# An antibody Fv against a glutaredoxin domain

The surface this Fv covered on its target, a glutaredoxin domain-containing protein, ran from a strand and its neighbouring loop, across an acidic helix, to the C-terminal tail. All structures and binding outcomes described here were computed rather than measured.

Target: MKAVVYSKDACPFCVKAINLLNEKNADIEIIKIGVDISKEDMVARIQEQAGVEVQTVPQIFLDEVYIGGFTDLDAYFDKEGALSIDLSDMTL

Starting Fv: VH: EVQLVQSGAEVKKPGASVKVSCKASGYTFTRYSIHWVRQAPGQGLEWIGGISLKYDMTIYRRKFQGRVTMTADTSTSTVYMELSSLRSEDTAVYYCARGHYNYFDYWGQGTLVTVSS VL: DVQVTQSPSSLSASVGDRVTITCRSSQSFSYGFFGDRFSWYLHKPGKAPQLLIYEASTRASGVPDRFSGSGSGTDFTLTISSLQPEDFATYYCMQVGSISATFGQGTKVEIK

Binder residues carry H: or L: for the heavy or light chain, and target residues have no prefix. Numbering is sequential along each chain. Each step was compared with the parent sequence, the best design up to that point.

## The heavy chain along the helix and tail

The predicted outcome of H:H100L was no real change in binding. This CDR-H3 histidine had only grazed S84, whereas leucine lay against E80. A hydrophobic side chain probably had little to gain beside a carboxylate, and the histidine stayed.

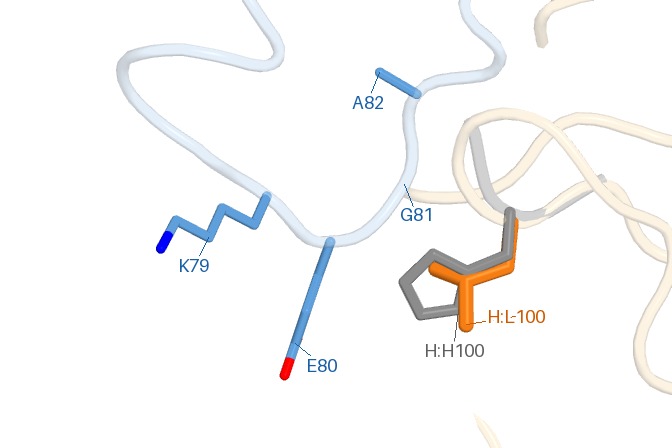
H:H100L near K79, E80 and A82, with the old side chain gray, the new one orange and target residues blue. These views use one predicted model apiece and draw its polar contacts as dashes; the text goes by what most predictions agree on, which may be fewer bonds.

Through H:K54S + H:I59L, both in CDR-H2, predicted affinity fell. The lysine had formed salt bridges with D74 and D78, and the isoleucine had rested on L87. The variant could not be placed reliably. Removing a positive charge from the acidic helix's partner loop was a plausible cause, but the substitutions were not tested separately.

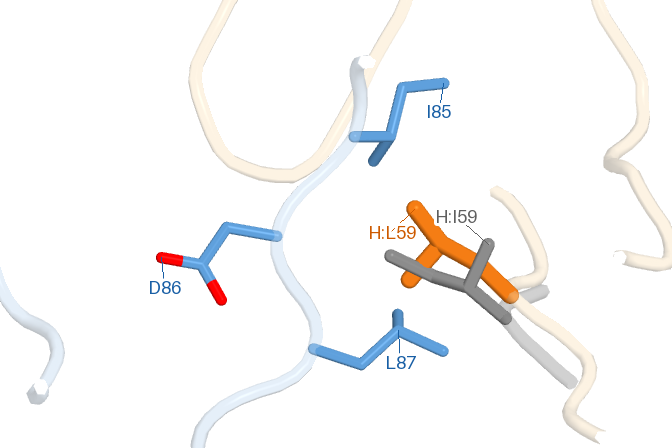
H:I59L beside I85, D86 and L87.

With H:S33K + H:H100Y, computed affinity dropped. Both original residues, in CDR-H1 and CDR-H3 respectively, had only brushed S84, and the variant gave no trustworthy binding geometry. Larger side chains might have crowded the tail, though neither could be blamed individually.

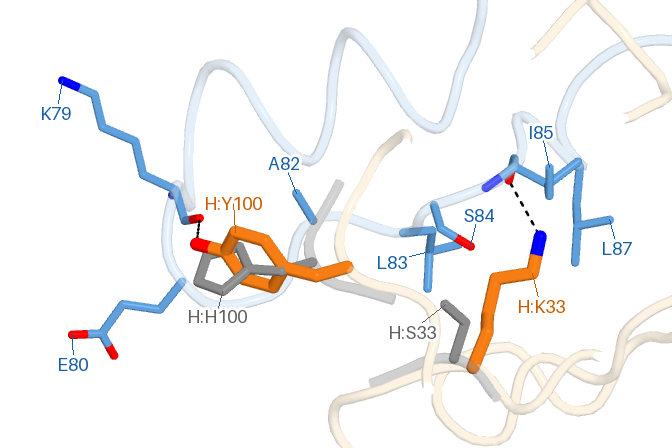
H:S33K + H:H100Y with the tail, including E80, L83, S84 and I85.

## The rim at CDR-L1 and CDR-H1

After L:Q27N, the binder was predicted to hold the target about as tightly as the parent sequence did. Glutamine had skimmed V52 and E53, and the shorter amide hydrogen-bonded to E53. Meanwhile H:H35 lost contact with I85, and H:Y101 lost its L83 contact and backbone bond to I85, perhaps offsetting the new bond.

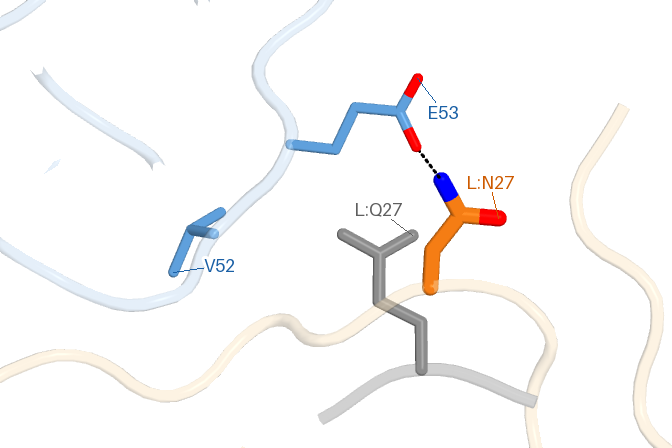
L:Q27N next to V52 and E53.

The binder with L:Q27I matched the parent sequence in predicted binding. Isoleucine hardly reached E53. Other contacts were reshuffled, with H:W47 meeting I85, for example, and L:Y31 leaving G68. The position seemed indifferent to polarity, and glutamine was retained.

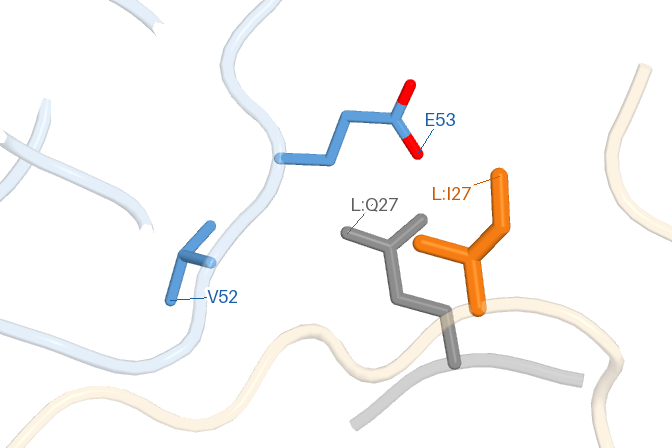
L:Q27I next to V52 and E53.

The modelled interaction of the H:R31H variant kept the strength of the parent sequence. Arginine's salt bridge to D78 gave way to glancing contacts with G81 and A82, and H:Y101 left L83. That bridge apparently contributed little, as is common for ion pairs exposed to water. The substitution was not kept.

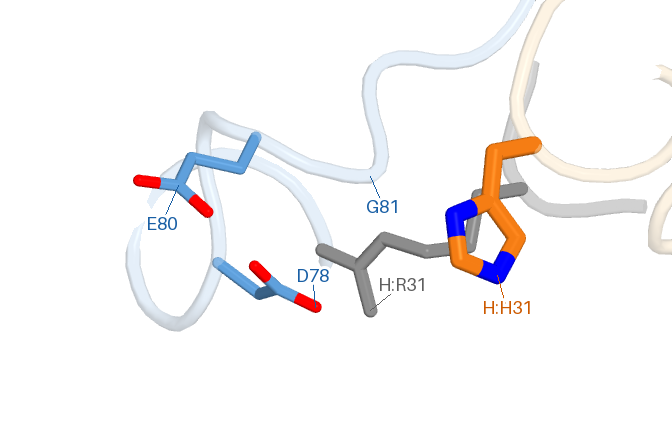
H:R31H with D78, E80 and G81.

## CDR-H2 and CDR-L3

The predicted outcome of H:S52R was a loss of binding. This CDR-H2 serine had made no persistent target contact, and the arginine variant had no dependable pose. Although the nearby helix was acidic, there may have been no room for so long a side chain.

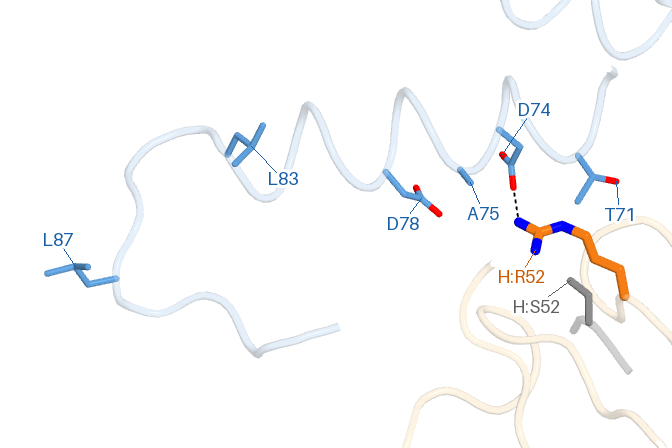
H:S52R among T71, D74, D78 and L83.

When L:V96H modified CDR-L3, expected affinity fell. Valine had made a hydrophobic contact with I85, while the histidine variant's placement was uncertain. A larger, polar ring was probably a poor partner for that aliphatic side chain.

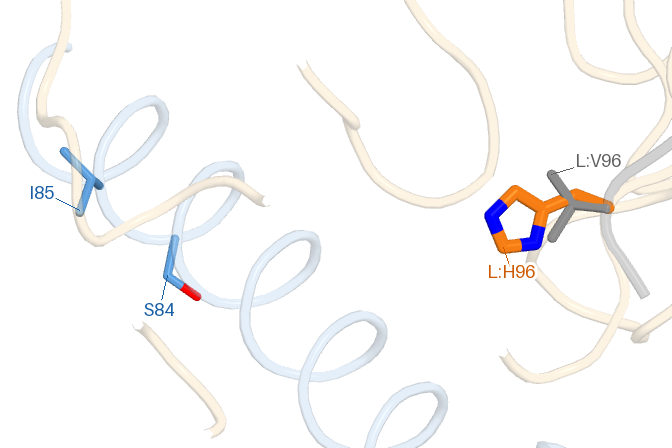
L:V96H beside S84 and I85.

With L:S98Q, predicted affinity rose. Serine had scarcely reached Q55. Glutamine lay against V52 and V54 and hydrogen-bonded to Y66 and the Q55 backbone. The pose shifted, costing H:Y101 its L83 contact and backbone bond to I85, but the longer reach and polar tip seemed to outweigh this. The variant became the parent sequence.

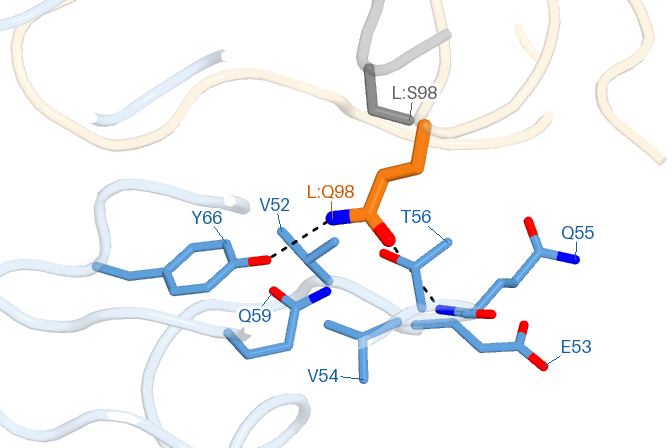
L:S98Q with V52, V54, Q55 and Y66.

After L:Q98Y, the modelled binder held on more loosely than the new parent sequence. Tyrosine still covered V52 and V54 but lacked the hydrogen bonds to Q55 and Y66, and neighbouring L:I99 came away from Q55. Packing alone appeared insufficient here, and glutamine stayed.

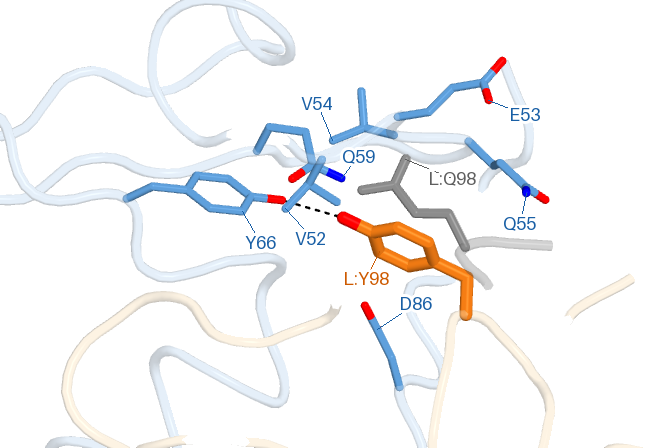
L:Q98Y with V52, V54, Q55 and Y66.

## The tail and the strand edge

The binder with H:S33Q was predicted to match the parent sequence. Glutamine reached L83, where serine had lacked a stable contact. H:M57 gained D89 and H:Y101 bonded to the K79 backbone, but aromatic contacts with I67, A75 and Y76 disappeared. It looked like an even trade and was not carried forward.

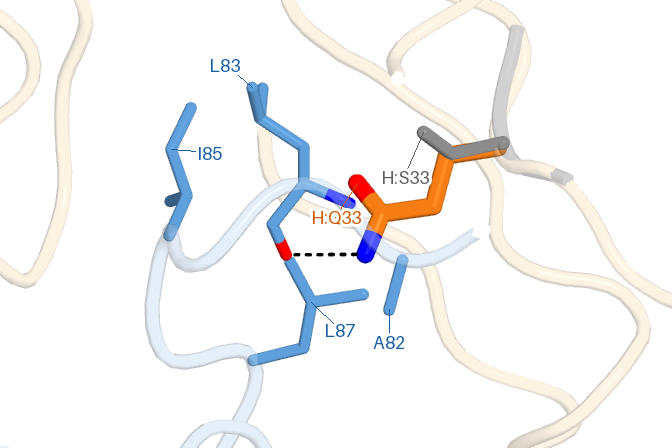
H:S33Q near A82, L83, I85 and L87, with the old binder laid onto the new pose.

The computed interaction of the H:H100Y + L:F33Y variant gained strength over the parent sequence. H:Y100 lightly touched K79, E80 and A82, where histidine had by then made no lasting contact. In CDR-L1, L:Y33 kept phenylalanine's contacts with I67 and Y76, gave up V65 and added a backbone-to-backbone hydrogen bond with Y66, while L:Y31 left I67. Since the new bond did not use the hydroxyl, the loop may have seated better along the strand. Neither substitution could be credited alone, and both entered the parent sequence.

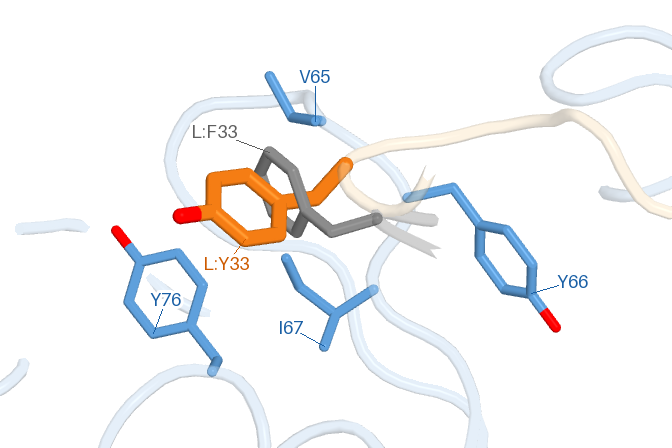
L:F33Y alongside V65, Y66, I67 and Y76.

The outcome of L:S30N was a predicted gain in binding, and it too was carried forward. Serine had made no consistent contact, asparagine only brushed A50 and V52, and H:Y32 lost contact with G81. These contacts did not explain the gain.

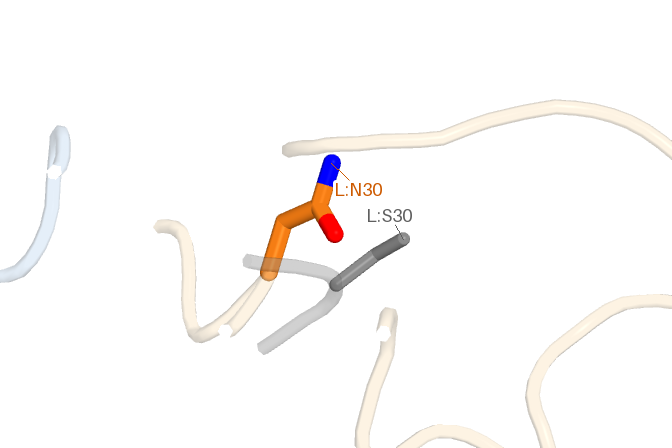
L:S30N, with no target residue close enough to be drawn.

Through L:S28D, predicted affinity fell sharply. Serine had grazed G51 and V52, and aspartate grazed only G51. Further off, Y66 lost its hydrogen bonds with the L:G32 backbone and with L:Q98. The added charge may have unsettled CDR-L1, which would explain so large an effect from a peripheral residue.

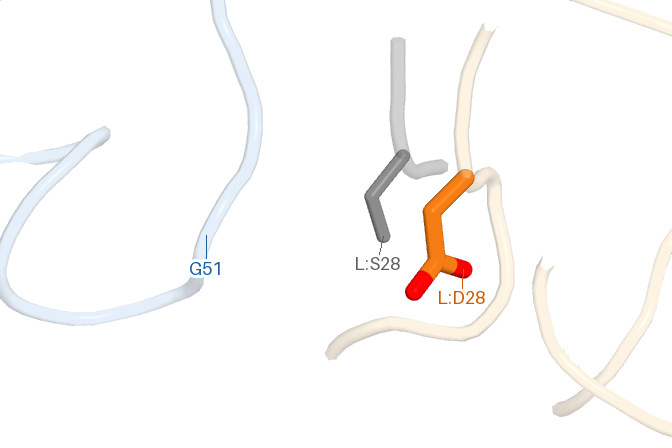
L:S28D near G51.

With L:Q98E, computed affinity declined. In this parent sequence, glutamine had touched V54 and hydrogen-bonded to Q59, Y66 and the backbones of Q55 and D86. Glutamate kept most of this and added bonds to T56, but lost Y66. Serine and tyrosine had also lacked that bond, suggesting that it mattered, though the cost of desolvating a carboxylate could have contributed.

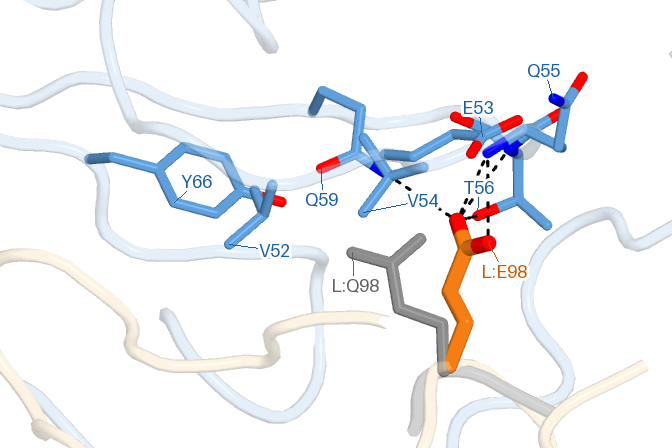
L:Q98E among V54, Q55, T56, Q59 and Y66.

## CDR-L1 between strand and helix

After L:Y31H, the binder was predicted to hold on far more loosely than the parent sequence. Tyrosine had spanned V52, Y66, G68 and D72. Histidine kept only D72 and added a bond to the I67 backbone. Despite new contacts elsewhere, L:G32, L:Y33 and L:Q98 all lost their hydrogen bonds to Y66. The larger ring had probably braced the loop against the strand.

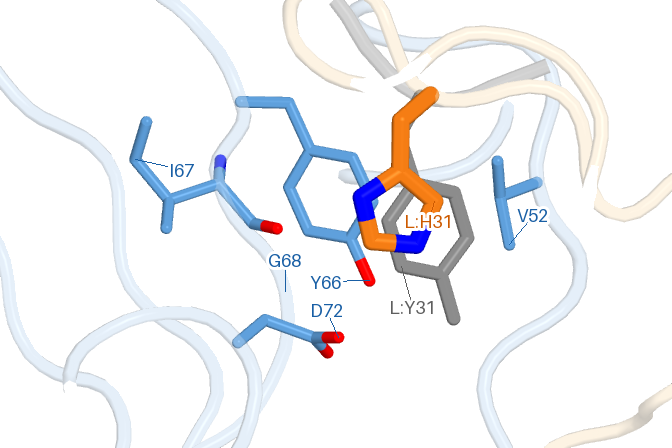
L:Y31H with V52, Y66, I67, G68 and D72.

The binder with L:R37T fell far short of the parent sequence in predicted binding. Arginine had tied helix to tail, through a salt bridge to D72 and a hydrogen bond to the S84 backbone. Short, neutral threonine reached neither. L:Y31 also left V52, L:F34 left D72 and L:Y33 lost its Y66 bond, suggesting that arginine had supported the wider loop.

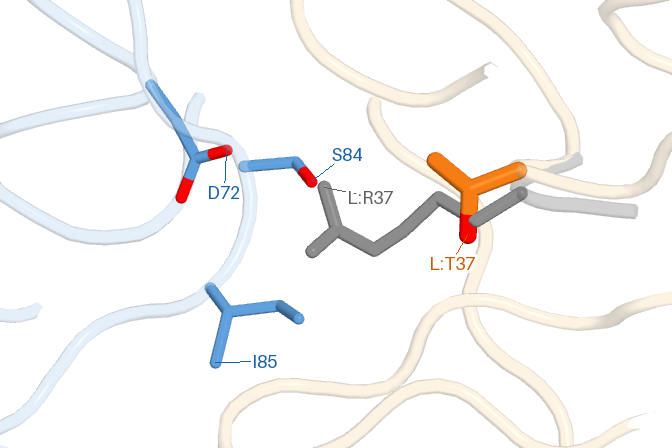
L:R37T with D72, S84 and I85.

The modelled interaction of the L:F34L variant lost a great deal of strength against the parent sequence. Phenylalanine had lain across D72, A75 and Y76, whereas leucine touched only D72. The backbone bonds from L:G32 and L:Y33 to Y66 vanished, as did the contact of L:Y33 with I67. A broad, flat ring on the helix seemed necessary to keep the loop aligned.

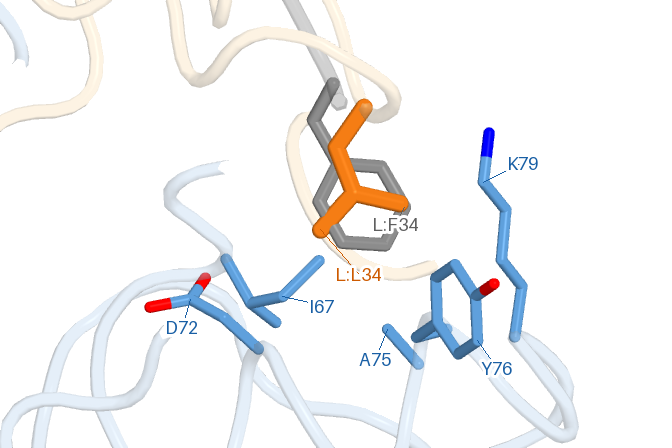
L:F34L with I67, D72, A75 and Y76.

## The interface as a whole

The best design of the series carried H:H100Y + L:S30N + L:F33Y + L:S98Q. It ranked far above the start in predicted binding, and its interface was modelled with confidence.

Final Fv: VH: EVQLVQSGAEVKKPGASVKVSCKASGYTFTRYSIHWVRQAPGQGLEWIGGISLKYDMTIYRRKFQGRVTMTADTSTSTVYMELSSLRSEDTAVYYCARGYYNYFDYWGQGTLVTVSS VL: DVQVTQSPSSLSASVGDRVTITCRSSQSFNYGYFGDRFSWYLHKPGKAPQLLIYEASTRASGVPDRFSGSGSGTDFTLTISSLQPEDFATYYCMQVGQISATFGQGTKVEIK

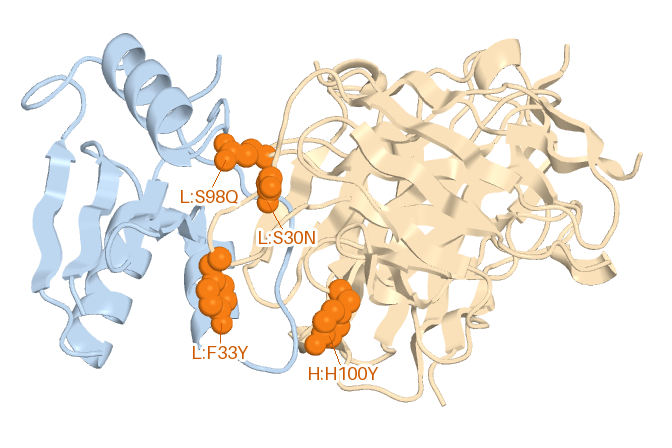
The final complex, with the target pale blue, the binder pale orange and side chains that differ from the start as orange spheres.

Above all, the predictions favored a CDR-L1 whose backbone paired with Y66 through L:G32 and L:Y33, since every large loss broke some of that pairing. Around it they favored large aromatic rings at L:Y31 and L:F34, and a long cation at L:R37 to meet D72. In CDR-L3 they preferred a neutral amide at L:Q98, able to reach Y66, and a compact aliphatic side chain at L:V96 against I85. Asparagine at L:30 was also preferred, as were the tyrosines at H:100 and L:33 taken together.

On the heavy chain, the favored design kept H:S52 small beside L83. It set H:K54 against D74 and D78 and H:I59 against the hydrophobic tail, a pair tested only jointly, and laid the untested H:Y55 and H:Y101 along the helix. L:Q27 and H:R31 tolerated the changes tried. The predictions argued against bulky polar residues at H:52 and L:96, negative charge at L:28 and L:98, and smaller side chains at L:31, L:34 and L:37.